Side-chain substitutions in an antibody Fv against a Bacillaceae N-acetyltransferase

The site on this Bacillaceae N-acetyltransferase mixes acidic side chains with glycine-rich stretches and small nonpolar patches. A binder must cover that surface while compensating the charged and backbone groups it removes from water.

Target sequence: MSFQISEEAGRFVAKDEDGLEVGEVTFTRNGDKVLVINHTGVDPAYRGHGIAGELVRHVAEKAKNEGLKIDPVCTYAKKELETDPKYSGILKN

Starting Fv: VH: EVQLVQSGAEVKKPGASVKVSCKASGYTITSHIMHWVRQAPGQGLEWIGGINPRKNKPFYRRKFQGRVTMTADTSTSTVYMELSSLRSEDTAVYYCARYGWRGYDLGTYWGQGTLVTVSS VL: DVQVTQSPSSLSASVGDRVTITCRSSQSVYIGDGGDYLSWYLHKPGKAPQLLIYEISNRASGVPDRFSGSGSGTDFTLTISSLQPEDFATYYCQQIHGFEWTFGQGTKVEIK

All structures and outcomes were computed by a predictive model, and none was measured. Binder residues carry the prefix VH or VL, and unprefixed residues belong to the target. Numbering is sequential along each chain. The starting Fv served as the initial running best.

The first candidate combined VL Glu55Val and VL Phe99Met. The glutamate had grazed His39, and the phenylalanine had rested on Ala45. In our computational screen, the pair was predicted to leave binding about unchanged and was not kept. Valine made no steady contact, while methionine still met Ala45, suggesting that this contact did not require a ring.

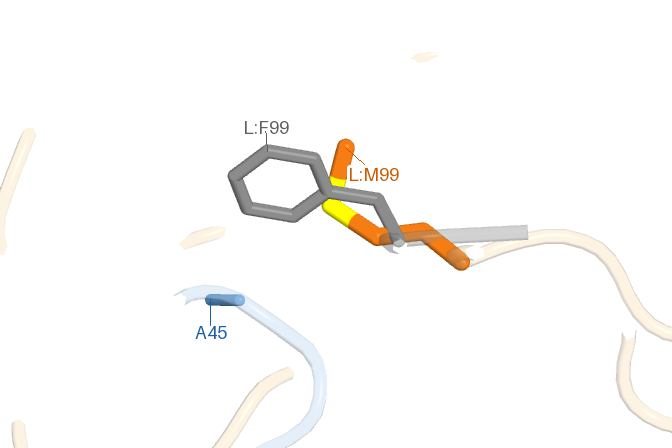
VL Phe99Met beside Ala45, with the old side chain gray, the new one orange and target residues blue. These views use one predicted model apiece and draw its polar contacts as dashes; the text follows the consensus of the predictions, so the two can differ.

VH Arg102Ile, VL Tyr30Trp and VL Gly98Phe came together. The arginine had formed a salt bridge with Glu21 and lain against Glu24, near the like-charged Arg11. The tyrosine had met Lys79, and the glycine had skimmed Pro44, Ala45 and Arg47. Predicted affinity decreased relative to the running best. The complex could not be placed reliably, so the cause remained unclear.

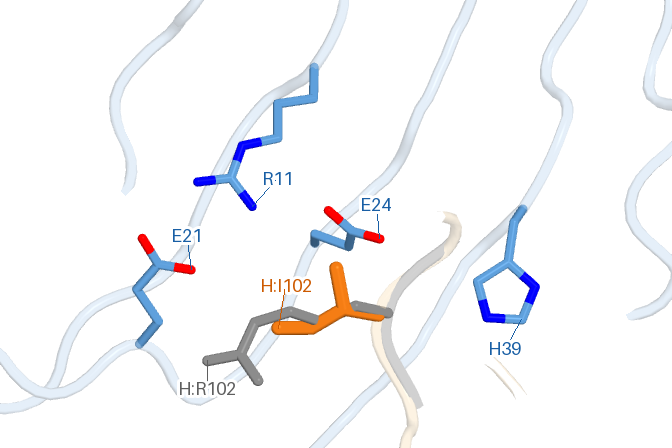
VH Arg102Ile with Arg11, Glu21, Glu24 and His39.

VH Arg102Asn and VL Phe99Pro replaced the partners of Glu21 and Ala45. The prediction was a probable wash, and neither was retained. Asparagine lay against Glu24, proline only brushed Pro44 and Ala45, and VH Trp101 lost its backbone hydrogen bond to His39. Relief of repulsion from Arg11 may have offset the missing salt bridge.

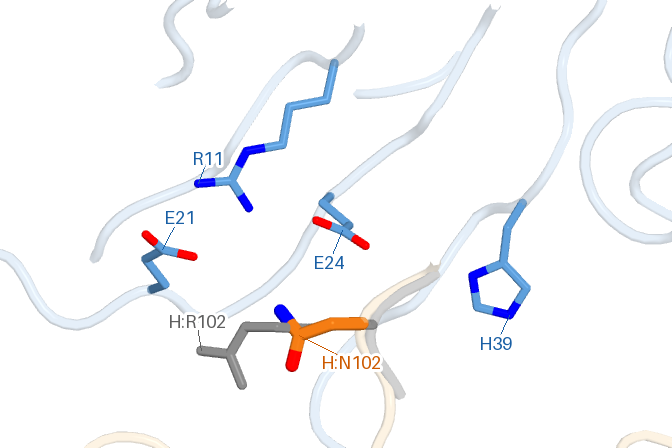
VH Arg102Asn with Arg11, Glu21, Glu24 and His39.

The next candidate carried VH Thr30Val, VL Asp33Tyr and VL Asp36Thr. VL Asp33 had hydrogen-bonded to the backbone from Gly48 through Ala52, whereas VH Thr30 had only grazed Leu20, and VL Asp36 had brushed Thr75 and Tyr76. Modelled binding was preserved, and the running best stood. Valine still grazed Leu20 and threonine had no stable partner, but tyrosine settled against Thr40, Gly41 and Tyr76, perhaps compensating for the lost hydrogen bonds.

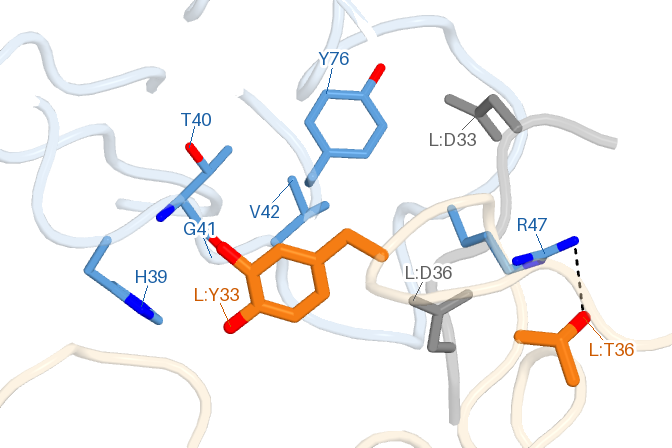
VL Asp33Tyr and VL Asp36Thr near Thr40, Gly41 and Tyr76, with the old binder overlaid on the new pose.

VH Arg102Gly, VL Asp33Ser and VL Gly34Asp replaced the Glu21 partner, the backbone-binding aspartate and a glycine that skimmed Arg47 and Tyr76. The model indicated a greatly weakened interface. It offered no trustworthy arrangement, and the loss could not be assigned to any single substitution.

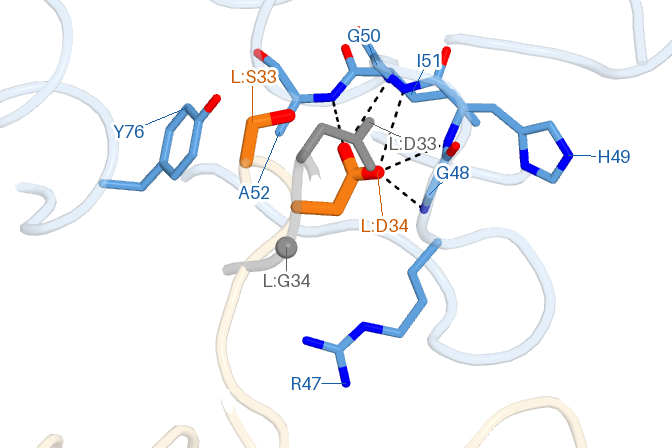
VL Asp33Ser and VL Gly34Asp with Arg47 through Ala52 and Tyr76.

VL Asp33Ile and VL Gly34Trp altered the same VL pair facing Arg47 through Ala52. Swapped into the running best, they were predicted to impair binding. Isoleucine touched Tyr76, and tryptophan found no lasting contact, so the hydrogen bonds were apparently traded for little packing.

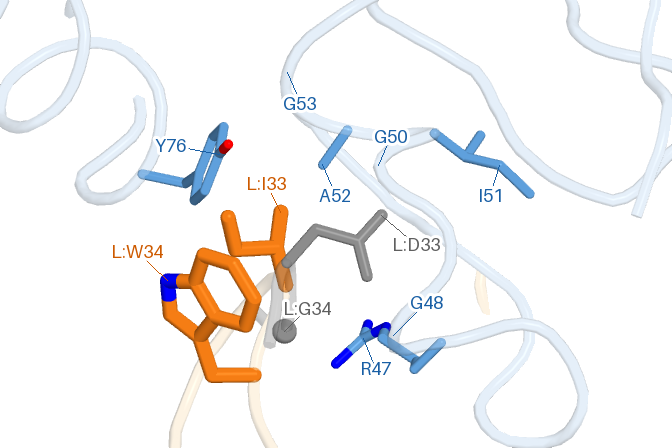
VL Asp33Ile and VL Gly34Trp near Arg47, Gly50, Ala52 and Tyr76.

VL Asp33Leu and VL Gly34Tyr changed that pair again, alongside VH Ile33Leu, where isoleucine had lightly touched Asp43 and Ala45. In the screen, this combination was predicted to weaken binding. No dependable geometry emerged to explain why.

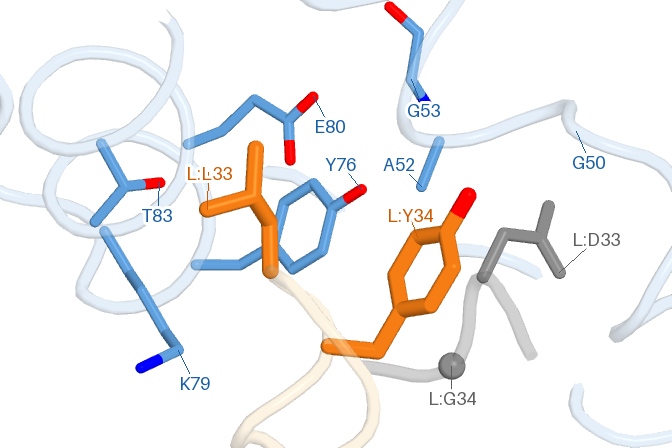
VL Asp33Leu and VL Gly34Tyr overlaid on the earlier pose, near Gly50, Ala52, Tyr76 and Lys79.

VH Trp101His was combined with VH Arg102Ser and VL Gly98Ile. The tryptophan had spanned Glu21 to Gly23 and Gly41 to Asp43, the arginine had paired with Glu21, and the glycine had lain near Pro44. Computed affinity fell sharply against the running best. The pose was uncertain, although losing the broad indole ring plausibly contributed.

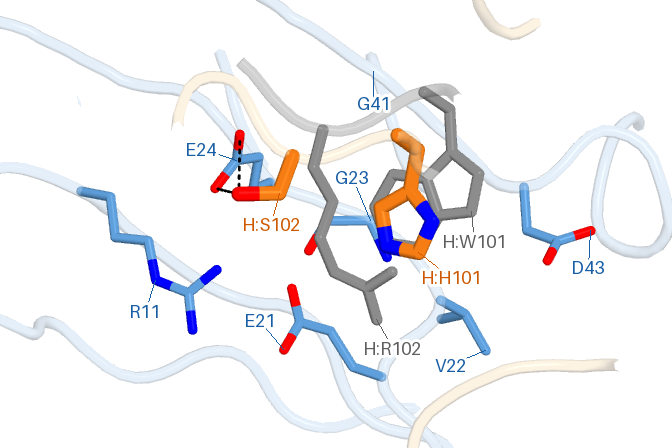
VH Trp101His and VH Arg102Ser near Arg11, Glu21, Gly23, Gly41 and Asp43.

VH Trp101Lys alone replaced the ring lying over Gly23 and Gly41. The prediction was a probable impairment, and a large one. No reliable pose resulted. Glycines leave a strand's backbone exposed, which probably suited a flat ring better than a flexible, charged chain.

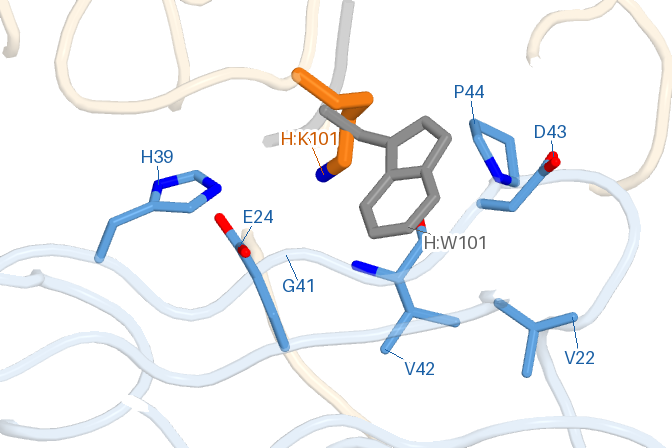
VH Trp101Lys overlaid on the earlier pose, near Val22, Glu24, Gly41 and Asp43.

VH Ile33Met changed a residue in marginal contact with Asp43 and Ala45. Predicted binding was preserved, and the substitution was not adopted. Methionine rested against Ala45, apparently too small a gain to matter.

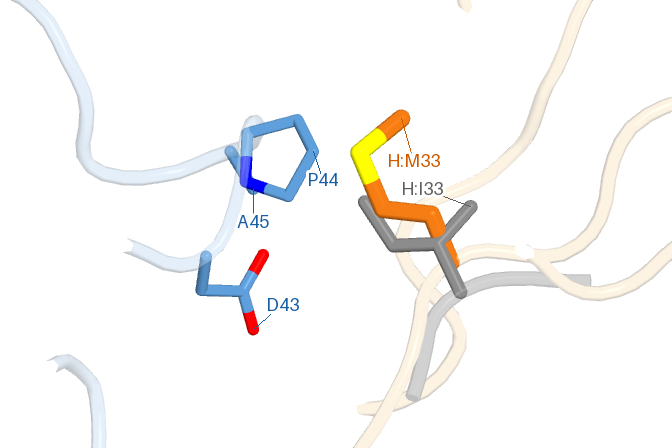
VH Ile33Met with Asp43, Pro44 and Ala45.

VH Trp101Ala and VL Asp33Leu removed both the ring over the strands and the carboxylate facing Gly48 through Ala52. According to the model, the interface became far weaker. The binder could not be positioned with confidence, but the lysine result suggested that losing the tryptophan might have been enough.

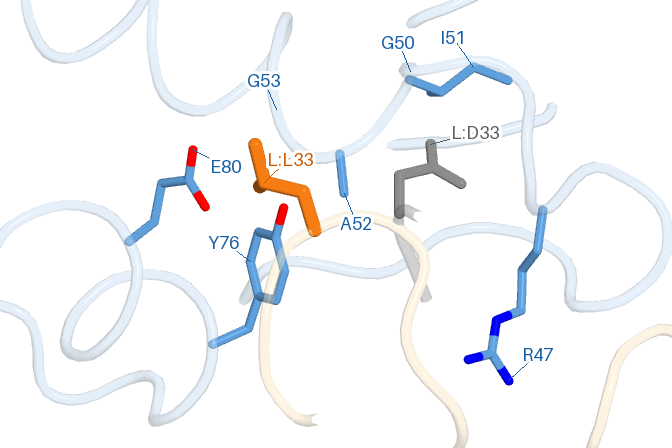
VL Asp33Leu overlaid on the earlier pose, near Arg47, Gly50, Ala52 and Tyr76.

VL Ser57Gln lengthened a side chain with no persistent target contact. Introduced into the running best, it did not appreciably alter predicted binding and was set aside. Glutamine just reached Thr75, consistent with a peripheral position.

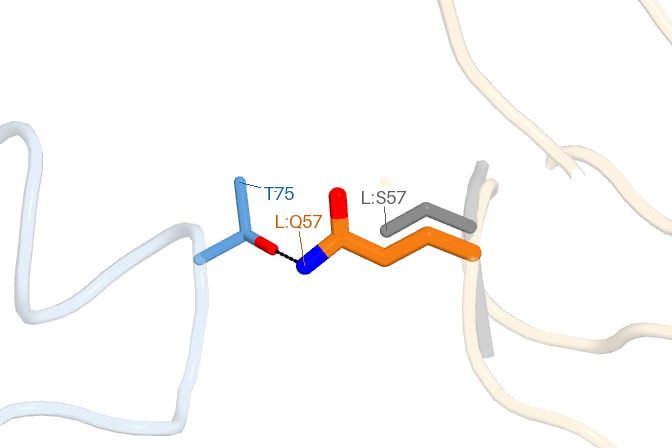
VL Ser57Gln with Thr75.

Another candidate joined VH Ile33Leu, VH Arg54Asn and VL Gly34Met. The isoleucine had brushed Asp43 and Ala45, the arginine had hydrogen-bonded to the Asp18 backbone and touched Leu20, and the glycine had skimmed Arg47 and Tyr76. In the screen, the set was predicted to strengthen binding greatly, and it became the running best. Leucine met Leu20, asparagine lay against Asp18 and Leu20, and methionine nestled among Gly41, Val42, Arg47, Ala52 and Tyr76.

Elsewhere, VH Lys57 gained a salt bridge to Asp18 and VH Gly103 a backbone hydrogen bond to His39, while VH Leu106 left His39 and VL Tyr37 left Arg47. The flexible methionine may have filled space that glycine left empty, although its contribution was not isolated.

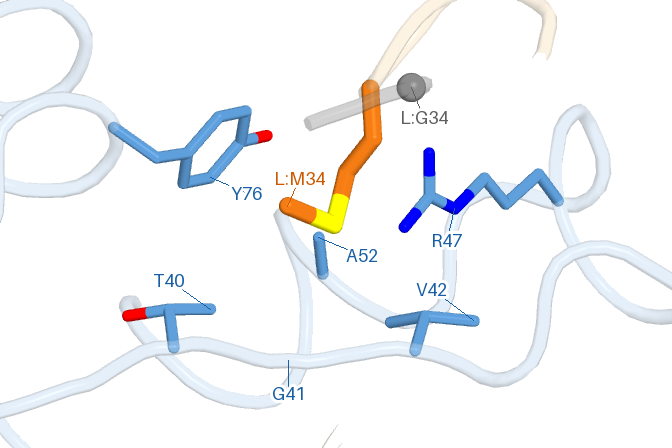
VL Gly34Met with Thr40, Gly41, Val42, Arg47, Ala52 and Tyr76.

VH Asn54Gly, VH Trp101Tyr and VL Ile31Thr were made on that background. The asparagine had met Asp18 and Leu20, the tryptophan had covered the strands and hydrogen-bonded to Asp43 and His39, and the isoleucine had grazed Arg47 and Gly48. Expected affinity decreased steeply from the running best. Glycine and threonine made no steady contacts. Tyrosine covered the same residues and bonded to Glu21 but lacked the tryptophan's hydrogen bonds. Salt bridges from VH Lys57 to Asp18 and VH Arg102 to Glu21 also disappeared, and new polar contacts elsewhere apparently failed to compensate.

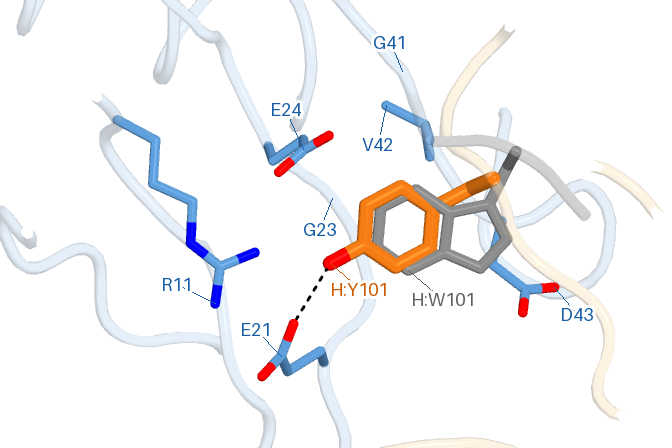
VH Trp101Tyr near Glu21, Gly23, Gly41 and Asp43.

VH Asn52Lys and VL Tyr37Leu replaced an asparagine that hydrogen-bonded to Asp16 and touched Leu20, and a tyrosine resting on Pro44. The prediction was a probable improvement, and both were carried forward. Lysine stayed against Leu20, formed salt bridges with Asp16 and Asp18, and hydrogen-bonded to Tyr46, while leucine met Pro44 and Arg47. Among other shifts, VH Lys55 lost its Asp18 salt bridge and the VL Gly35 backbone bonded to Arg47. A positive charge between the aspartates offered a likely explanation, though the leucine may also have helped.

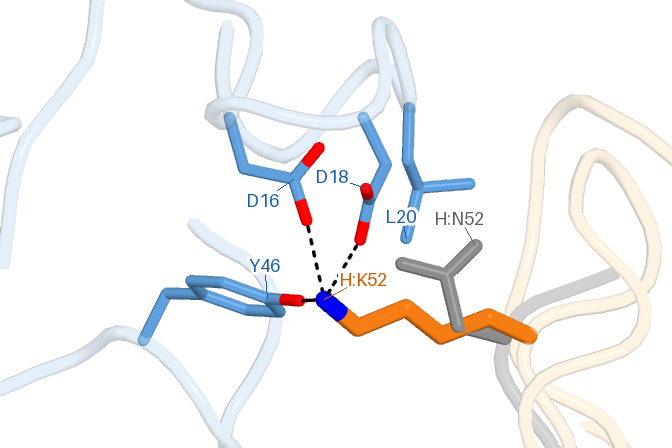
VH Asn52Lys with Asp16, Asp18, Leu20 and Tyr46.

VH Tyr99Ile exchanged an aromatic side chain that lay against Pro44. Modelled binding improved, and the substitution was kept. Isoleucine held the same contact, while VH Gly103 regained a backbone hydrogen bond to Glu24 and VH Arg102 lost its packing and salt bridge there. The smaller side chain may have let the loop settle, but the contacts did not clearly explain the gain.

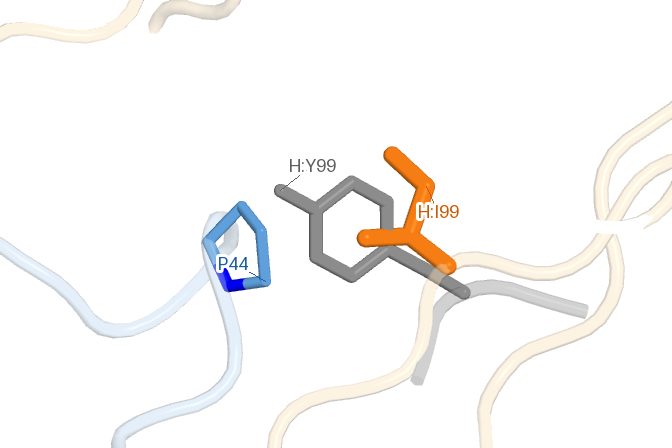
VH Tyr99Ile with Pro44.

The best design overall carried VH Ile33Leu, VH Asn52Lys, VH Arg54Asn, VH Tyr99Ile, VL Gly34Met and VL Tyr37Leu. Its interface was modelled with confidence, and it was predicted to bind far better than the start.

Final Fv: VH: EVQLVQSGAEVKKPGASVKVSCKASGYTITSHLMHWVRQAPGQGLEWIGGIKPNKNKPFYRRKFQGRVTMTADTSTSTVYMELSSLRSEDTAVYYCARIGWRGYDLGTYWGQGTLVTVSS VL: DVQVTQSPSSLSASVGDRVTITCRSSQSVYIGDMGDLLSWYLHKPGKAPQLLIYEISNRASGVPDRFSGSGSGTDFTLTISSLQPEDFATYYCQQIHGFEWTFGQGTKVEIK

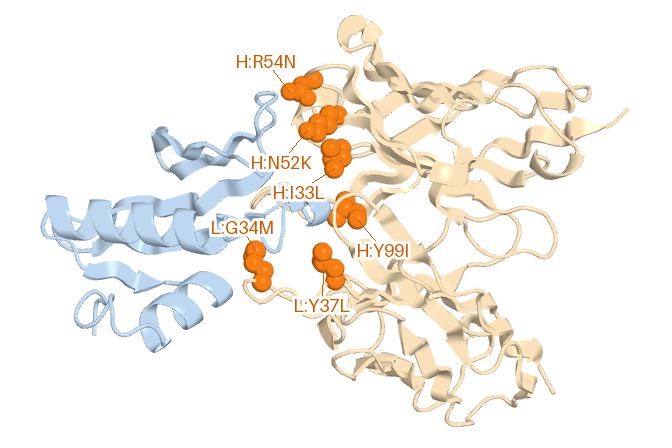
The whole final complex, with the target pale blue, the binder pale orange and side chains that differ from the start as orange spheres.

The predictions favored tryptophan at VH 101, spread across the strands at Gly23 and Gly41. Every candidate lacking it fared far worse, although only lysine was tested alone. Around Asp16 and Asp18 they favored lysines at VH 52 and VH 57, with asparagine at VH 54. Around Pro44 they favored aliphatic side chains, most clearly isoleucine at VH 99, accompanied by leucine at VL 37 and by leucine at VH 33 beside Asp43.

Between Arg47 and Tyr76, the preferred arrangement was methionine at VL 34 next to a backbone-binding aspartate at VL 33. The predictions argued against replacing that aspartate while placing an aromatic or acidic residue at VL 34, although tyrosine at VL 33 was tolerated in one combination. Bulky residues at VL 98 appeared only in poorer candidates, always with other substitutions, and the changes tried at VL 55, VL 57 and VL 99 brought no evident gain.